Interviewer: This site on heat-shock protein 15 sets exposed leucines and valines among charged side chains and open backbone groups. How does a nanobody cover the greasy parts while satisfying their polar neighbours?

The target sequence is: MAEMRIDKWLWAARFFKTRALASKACELGRIESNGQRAKAAREVRVGDMLRVKNEAGDFHVEVLLLSEVRGPAAVAQTLYRETEESQQARLKAAEERKEMMRMGAVTEGRPSKRDRQELKRLRGRIHRF

The starting nanobody is: QVQLVESGGGLVQAGDSLRLSCAASGRTSSVAGMGWFRQAPGKERERVASINLDTGYTDYADSVKGRFTISRDNAKRTLYLQMNTLKPEDTAVYYCAALENPRWSYWGQGTQVTVSS

Computed backbone of the complex, before any changes:
Amino acid sequence: MAEMRIDKWLWAARFFKTRALASKACELGRIESNGQRAKAAREVRVGDMLRVKNEAGDFHVEVLLLSEVRGPAAVAQTLYRETEESQQARLKAAEERKEMMRMGAVTEGRPSKRDRQELKRLRGRIHRF
Amino acid sequence: QVQLVESGGGLVQAGDSLRLSCAASGRTSSVAGMGWFRQAPGKERERVASINLDTGYTDYADSVKGRFTISRDNAKRTLYLQMNTLKPEDTAVYYCAALENPRWSYWGQGTQVTVSS
Repeated sequence: MAEMRIDKWLWAARFFKTRALASKACELGRIESNGQRAKAAREVRVGDMLRVKNEAGDFHVEVLLLSEVRGPAAVAQTLYRETEESQQARLKAAEERKEMMRMGAVTEGRPSKRDRQELKRLRGRIHRF
Repeated sequence: QVQLVESGGGLVQAGDSLRLSCAASGRTSSVAGMGWFRQAPGKERERVASINLDTGYTDYADSVKGRFTISRDNAKRTLYLQMNTLKPEDTAVYYCAALENPRWSYWGQGTQVTVSS
């Protein structure tokens, strides 16, 4: 079998929508393998511990299986196991975002575009003592 | 819900070959991967080889690359490990395991492989 590149595996595992995006993430230092920054061509092995940063969060995963094919989400999830610590941190961050959005609401209904722009303007004035 | 039974272990000389078999039975529809692990006395269990049952992609530990080959026979629901050019360092109990995401949830009882120098 040919060596499995980490950018291809990341795409197959659905951490990135395209292989080009996975490769760019490696280039930008958003991917670590076994504690080391990983280039796009880095070989991935079963048992590797990866840190993957994407728009959805900061994932710490163990590689369980290799694939050069991008299947549906359920199949992609069989390729890795996210650590418990990683899951908890993402859940906590999601709850914090949800609480901040709830605290930021100024009306009982959906605010209009004008209302949101007015809130931003008021915040700017407060910030500029 | 999955039973795994290994066979084919034994005592051999360095340089010899052995073929291990693992018969799978039960409800295997949720199994995404299979693999061989080994444990030498006083050491932690280590992965030897694995296969993604959806794609056929295989992976090997560095210590066995080029010498060991994992394969399967879907009709017989059997996993194999062909072990060539055996070394005393390969002496261990070899286990077949099945991955039911996200864990290696099913394990056989193991088969002993002993390689004398």

Designer: Its CDR2 and CDR3 loops meet the target's L64, L65 and L66, CDR1 touches target T78, and framework residues face the target's loop around R45. Numbering is sequential along each chain and follows no antibody scheme. The complexes are computed models, so every binding outcome is a prediction rather than a measurement.

Interviewer: The first trial is P102→G, in CDR3, where the proline rests against R81 on a target strand. What happens?

Designer: The variant ranks higher and becomes the working design. G102 makes a backbone hydrogen bond to target R81, while the binder's N101 loses contact with target T78. Removing the proline ring probably frees the backbone to adopt a shape suited to that bond.

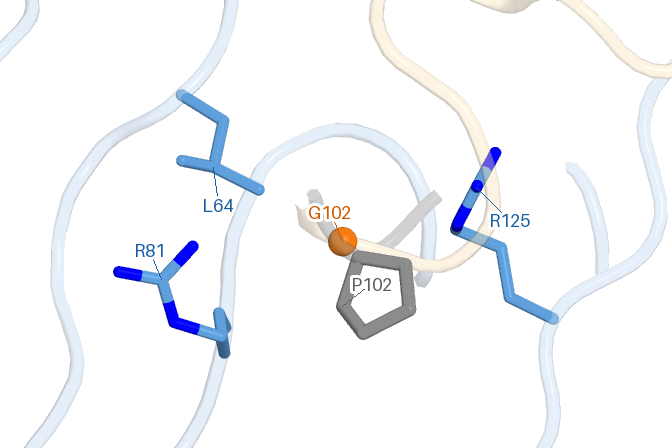
P102→G is shown with the old side chain in gray, the new residue in orange, and target L64, R81 and R125 in blue. Dashes in these pictures mark polar contacts in a single prediction; the text goes by what most predictions agree on, which may be fewer bonds.

Interviewer: Nearby in CDR3, E100 has no lasting contact with the target. What does E100→V do?

Designer: It ranks about level, so the glutamate stays. Valine finds no steady partner either, which may be why trading a charge for a hydrophobic group matters so little here.

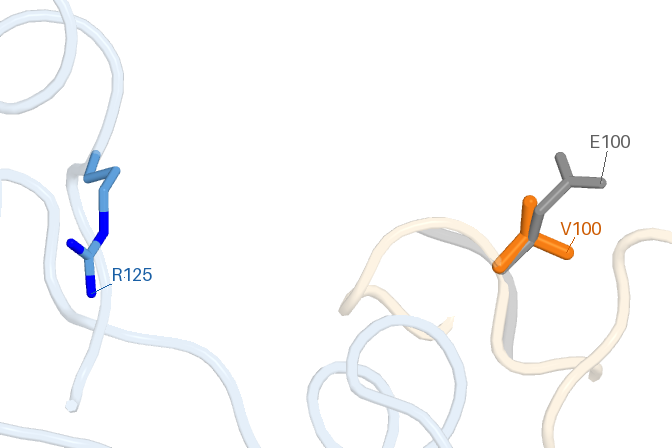
E100→V is shown with target R125.

Interviewer: In CDR2, Y57 lies against target M4, L66 and E68 and hydrogen-bonds to E68. How does Y57→S fare?

Designer: It is superior by the score and is carried forward. Serine keeps the contact with target L66 and hydrogen-bonds to the backbone of E68. A short polar side chain may suit this stretch of exposed backbone, and the ring's extra packing appears dispensable.

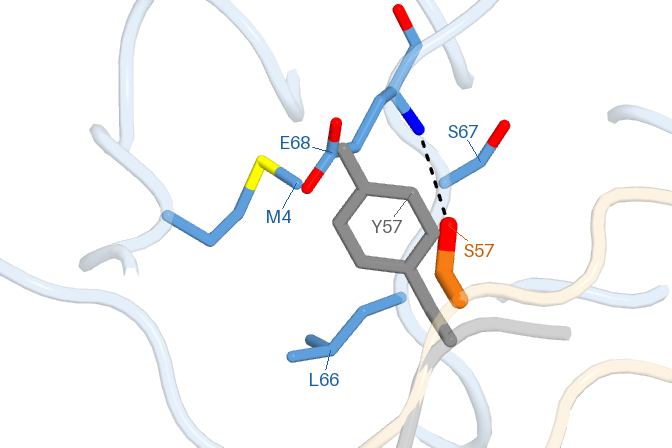
Y57→S is shown with target M4, L66, S67 and E68.

Interviewer: What about T55→V + L99→Y + R103→V? T55 in CDR2 touches target S67 and V69. In CDR3, L99 meets target L64 and L65, and R103 sits near the like charge of target R81.

Designer: That combination ranks far lower and is dropped. No reliable binding arrangement is predicted, so there are no new contacts to read. Tyrosine may fit poorly against the two leucines, but the trial cannot separate the three substitutions.

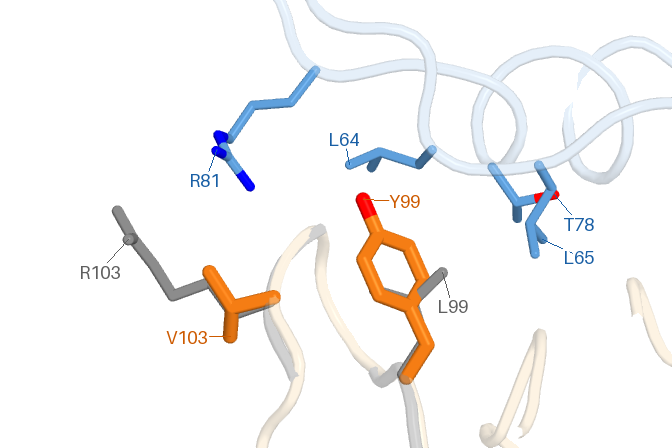
L99→Y and R103→V are laid onto the earlier pose beside target L64, L65, T78 and R81.

Interviewer: In G33→W + S50→T + R103→F, CDR1's G33 grazes target L65, CDR2's S50 grazes target V46, and R103 again neighbours target R81. What is the result?

Designer: It is far inferior by the score, and the nanobody's placement becomes uncertain. Tryptophan might need room that a glycine site lacks, though either of the other substitutions could contribute.

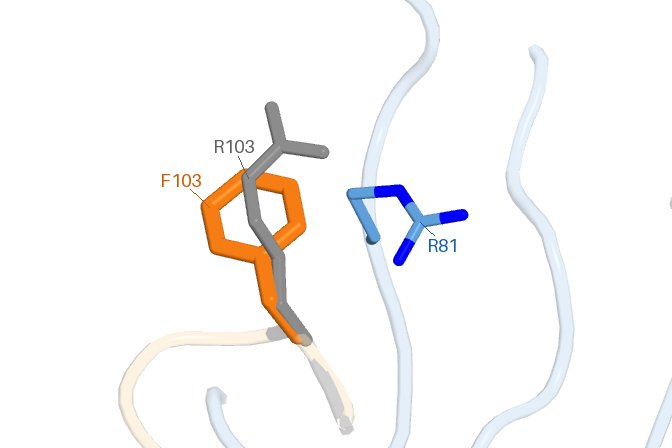
R103→F is laid onto the earlier pose beside target R81.

Interviewer: Consider I51→Q + D59→H + L99→W. In CDR2, I51 brushes target L65, while D59 forms a salt bridge with target R45, hydrogen-bonds to the V46 backbone and touches V46 and L66. L99 covers target L64 and L65.

Designer: This variant ranks far below the working design, with no dependable model of the complex. It alters a charge pair and a hydrophobic contact together, and either loss could plausibly be costly, as could the glutamine.

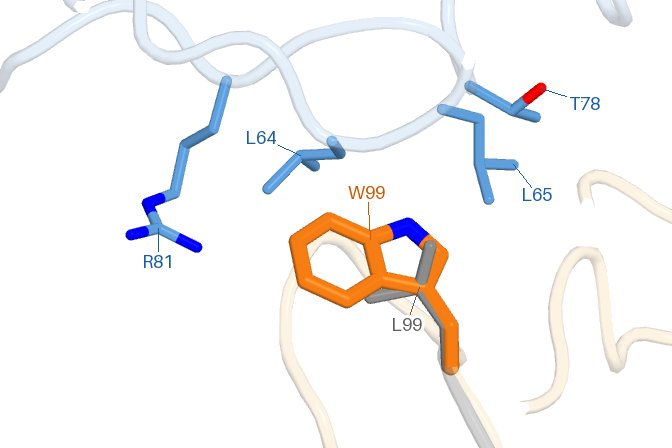
L99→W is laid onto the earlier pose beside target L64, L65, T78 and R81.

Interviewer: And L99→K alone, replacing the leucine that lies on target L64 and L65?

Designer: By the score it is far inferior, so leucine stays. The complex is too uncertain to give contacts, but here a single substitution is responsible. The likely cost is putting a charged group, which prefers water, against a hydrophobic patch.

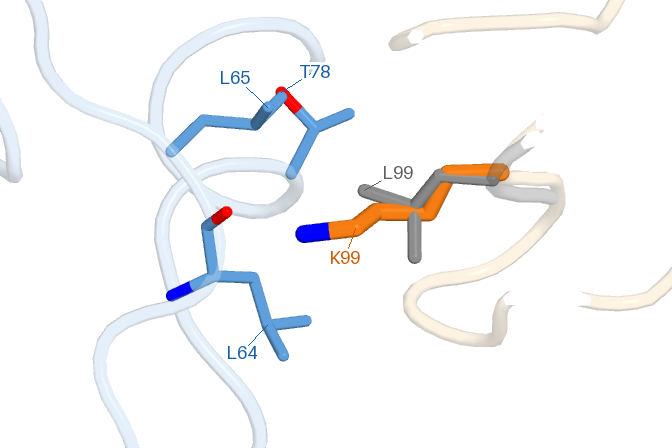
L99→K is laid onto the earlier pose beside target L64, L65 and T78.

Interviewer: D54 in CDR2 touches V75 on a target helix. How does D54→F compare?

Designer: The two are about equal by the score, and aspartate is retained. Phenylalanine touches the same valine. A hydrophobic ring might seem the more natural partner, and the contacts do not explain why it gains nothing.

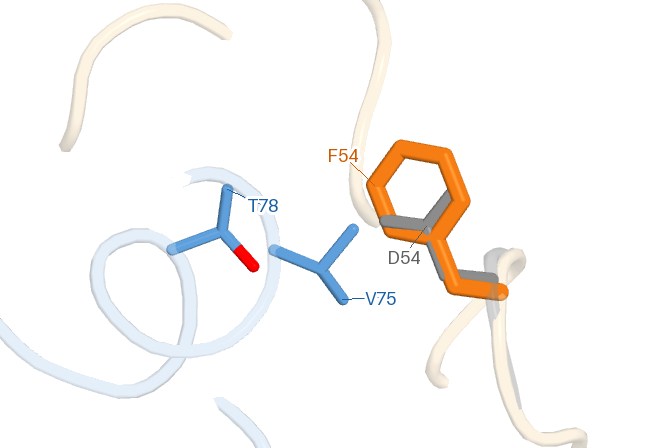
D54→F is shown with target V75 and T78.

Interviewer: D59→N changes the residue that pairs with target R45, bonds to the V46 backbone and touches V46 and L66. Where does it rank?

Designer: Far lower, and it is not kept. The nanobody has no well-defined position on the target. Asparagine is nearly the size of aspartate but neutral, which suggests that the carboxylate matters, both for pairing with arginine and for accepting a hydrogen bond.

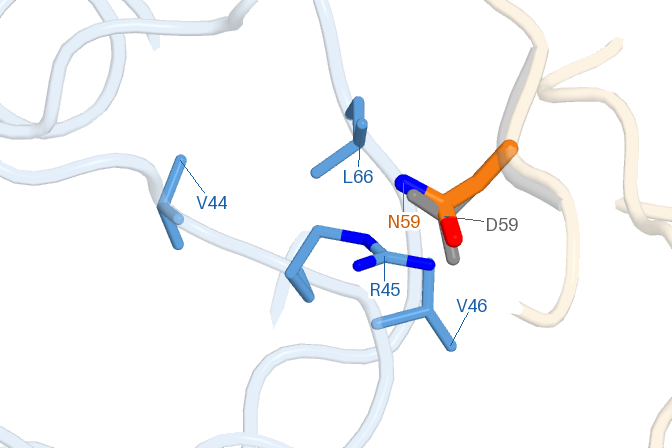
D59→N is laid onto the earlier pose beside target V44, R45, V46 and L66.

Interviewer: Take A32→Q + N52→M + D54→I. A32 in CDR1 contacts target T78, and D54 contacts target V75. N52 in CDR2 lies on target L65 and hydrogen-bonds to the L66 backbone.

Designer: Together they are far inferior by the score, and no trustworthy arrangement emerges. Methionine cannot reproduce the amide's hydrogen bonding, which is one possible cause, but the substitutions facing the target's helix are not ruled out.

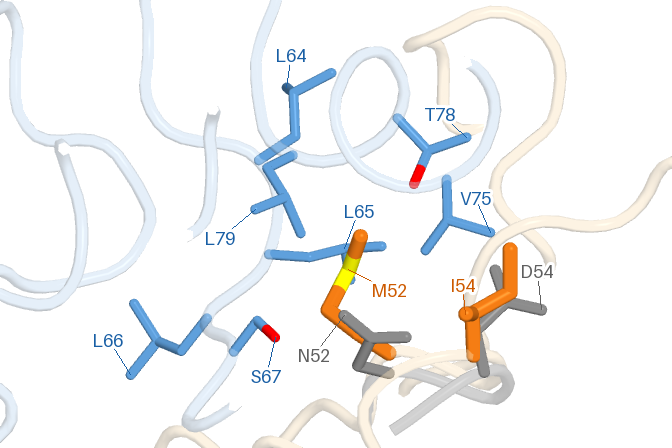
D54→I and N52→M are laid onto the earlier pose near target L65, L66, V75 and T78.

Interviewer: Back in CDR3, G102 bonds through its backbone to target R81. What comes of G102→D?

Designer: It ranks much lower, leaving glycine in place. An aspartate near an arginine might be expected to form a salt bridge, yet no convincing complex is predicted. Perhaps the carboxylate cannot reach a useful position without disturbing the loop, but there are no contacts to confirm that.

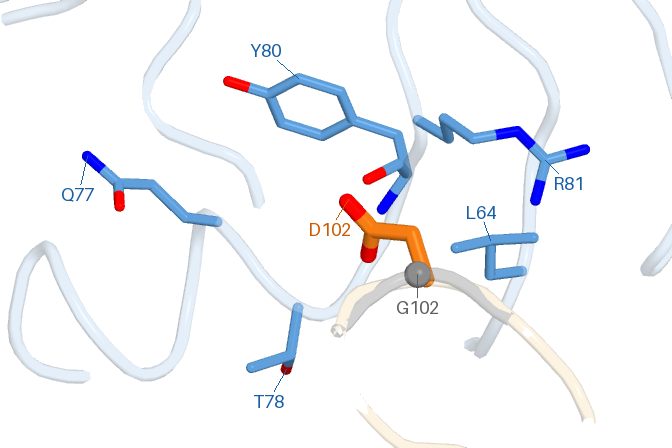
G102→D is laid onto the earlier pose near target L64, T78, Y80 and R81.

Interviewer: How about A32→P + T55→V + G102→S? The old residues meet target T78, the S67 and V69 pair, and R81, respectively.

Designer: This variant ranks higher, and all three substitutions enter the working design. P32 and V55 keep their predecessors' partners, while S102 retains the backbone bond and also rests against target R81. Elsewhere, the binder's R47 gains a hydrogen bond to the target's V46 backbone, and its R103 now presses against target R81.

Proline may stiffen CDR1, valine may suit target V69 better than the similarly shaped but polar threonine, and serine adds contact without charge. None can be credited alone. Valine at 55 is at least acceptable in this setting, which points suspicion for its earlier combination toward L99→Y or R103→V.

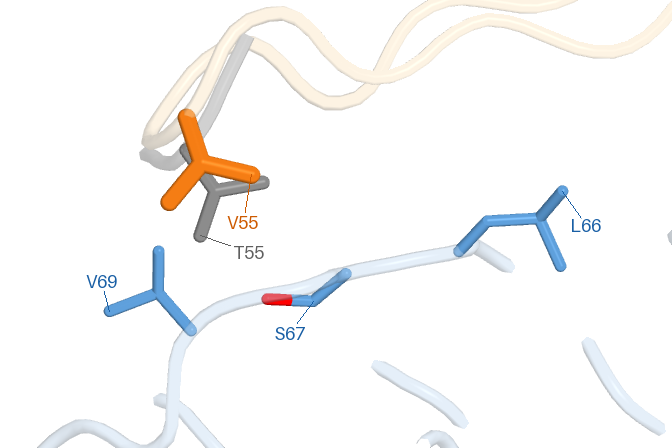
T55→V is shown with target L66, S67 and V69.

Interviewer: With V55 now against target S67 and V69, what does V55→L do?

Designer: Leucine is far inferior by the score, so valine remains. It touches the same two residues, so the contacts alone do not explain the drop. Possibly this spot prefers a compact side chain that branches next to the backbone, as valine and threonine both do.

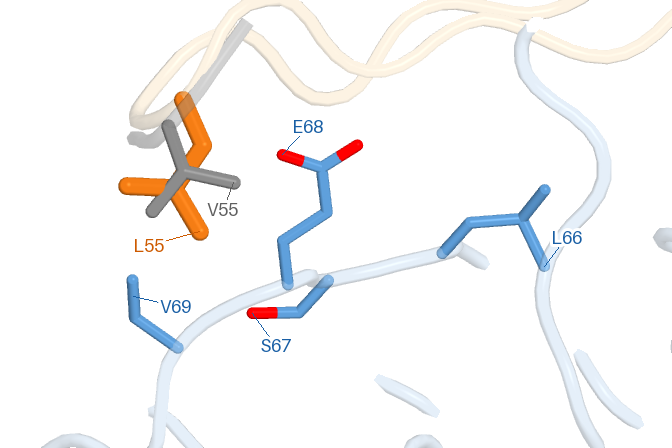
V55→L is shown with target L66, S67, E68 and V69.

Interviewer: D59 now lies against target R45, V46 and L66, with its salt bridge and backbone hydrogen bond intact. What happens with D59→E?

Designer: It ranks lower and is set aside. Glutamate touches the same residues but loses both the salt bridge to R45 and the bond to V46. The binder's L99 also loses target L64, although its D54 gains contact with target V75 and its S57 bonds to the target's E68 backbone. The extra methylene probably carries the charge out of position, so reach seems to matter along with charge.

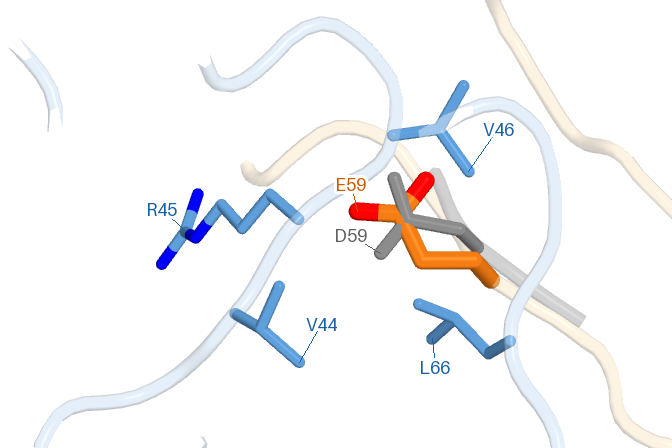
D59→E is shown with target V44, R45, V46 and L66.

Interviewer: In the working design, S57 simply rests on target L66. How does S57→N rank?

Designer: About the same, so serine stays. Asparagine touches target L66, S67 and E68 and hydrogen-bonds to the E68 backbone, while the binder's Y60 picks up target M1. The added interactions may only repay the cost of taking polar groups out of water.

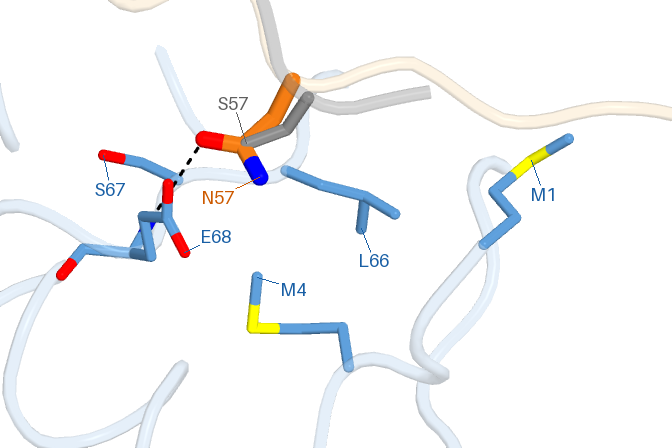
S57→N is shown with target M1, M4, L66, S67 and E68.

Interviewer: What of I51→P + D59→N + R103→A? I51 lightly touches target L65, D59 holds target R45, V46 and L66, and R103 lies against target R81.

Designer: The set is far inferior by the score, with no clear placement on the target. D59→N has already caused a large drop alone and could be enough here. Proline might also distort the start of CDR2, and the alanine's effect cannot be separated.

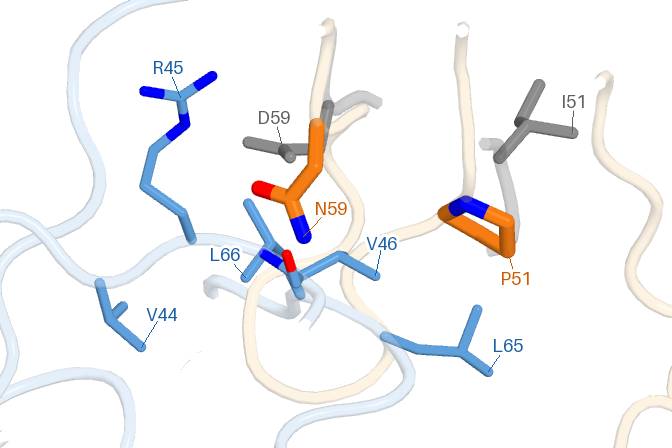
D59→N and I51→P are laid onto the earlier pose near target R45, V46, L65 and L66.

Interviewer: N52 sits on target L65 and bonds to the L66 backbone. What follows from N52→W?

Designer: The design ranks far lower, and asparagine is kept. The modelled complex is unreliable, but a reasonable inference is that the large indole neither fits the space nor replaces the small amide's hydrogen bond.

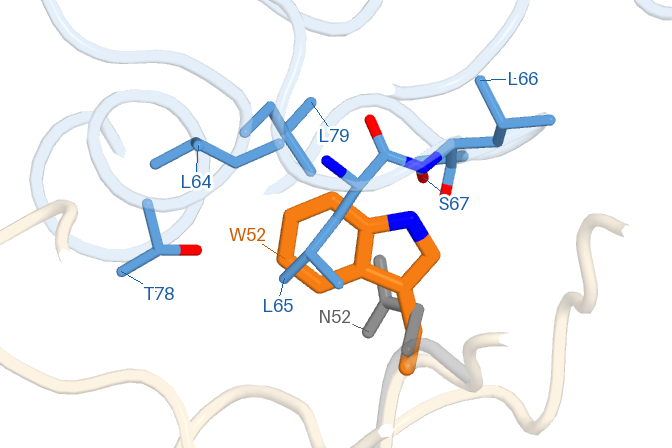
N52→W is laid onto the earlier pose near target L65, L66, T78 and L79.

Interviewer: And S57→F, at the serine that touches target L66?

Designer: The ranking is essentially unchanged, and serine is retained. Phenylalanine reaches target M4, L66 and E68, much as tyrosine does in the earlier design. A ring is therefore tolerated here, so the gain from Y57→S is unlikely to be simple relief of crowding.

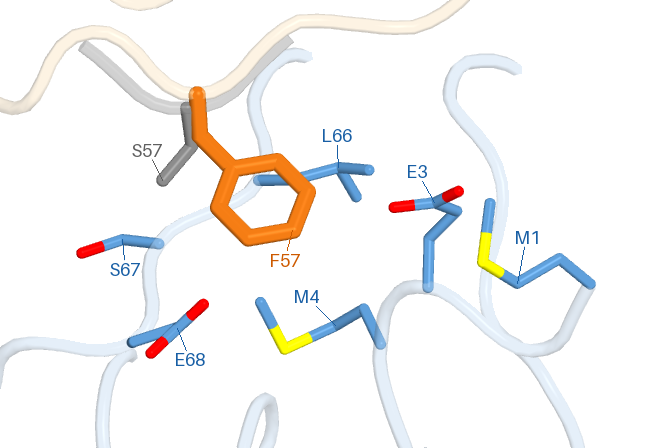
S57→F is shown with target M4, L66, S67 and E68.

Interviewer: Which design is best overall?

Designer: It is the working design carrying A32→P + T55→V + Y57→S + P102→S. It ranks far higher than the start, and its interface is predicted with confidence.

Its sequence is: QVQLVESGGGLVQAGDSLRLSCAASGRTSSVPGMGWFRQAPGKERERVASINLDVGSTDYADSVKGRFTISRDNAKRTLYLQMNTLKPEDTAVYYCAALENSRWSYWGQGTQVTVSS

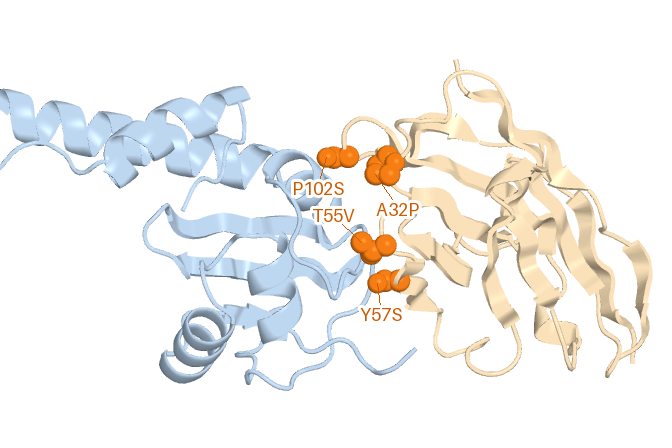
The whole final complex is shown with the target in pale blue, the binder in pale orange, and side chains that differ from the start as orange spheres.

Interviewer: So what does this target want from a binder?

Designer: The predictions favor a hydrophobic contact flanked by precisely placed polar groups. On the binder, that means leucine at 99 against target L64 and L65, asparagine at 52 for the target's L66 backbone, and aspartate at 59 for target R45 and the V46 backbone. Framework residues R47, Y60 and D62 also engage that target loop, though no trial varies them.

Around this core, they favor the combination of proline at 32 against target T78, valine at 55 against target S67 and V69, and a small, uncharged residue such as serine at 102 beside target R81. Binder positions 54, 57 and 100 look more forgiving, and extra contacts at 57 bring no clear predicted benefit. The substitutions to avoid are those that neutralize or lengthen D59, put lysine at 99 or aspartate at 102, or enlarge 52 to tryptophan or 55 to leucine.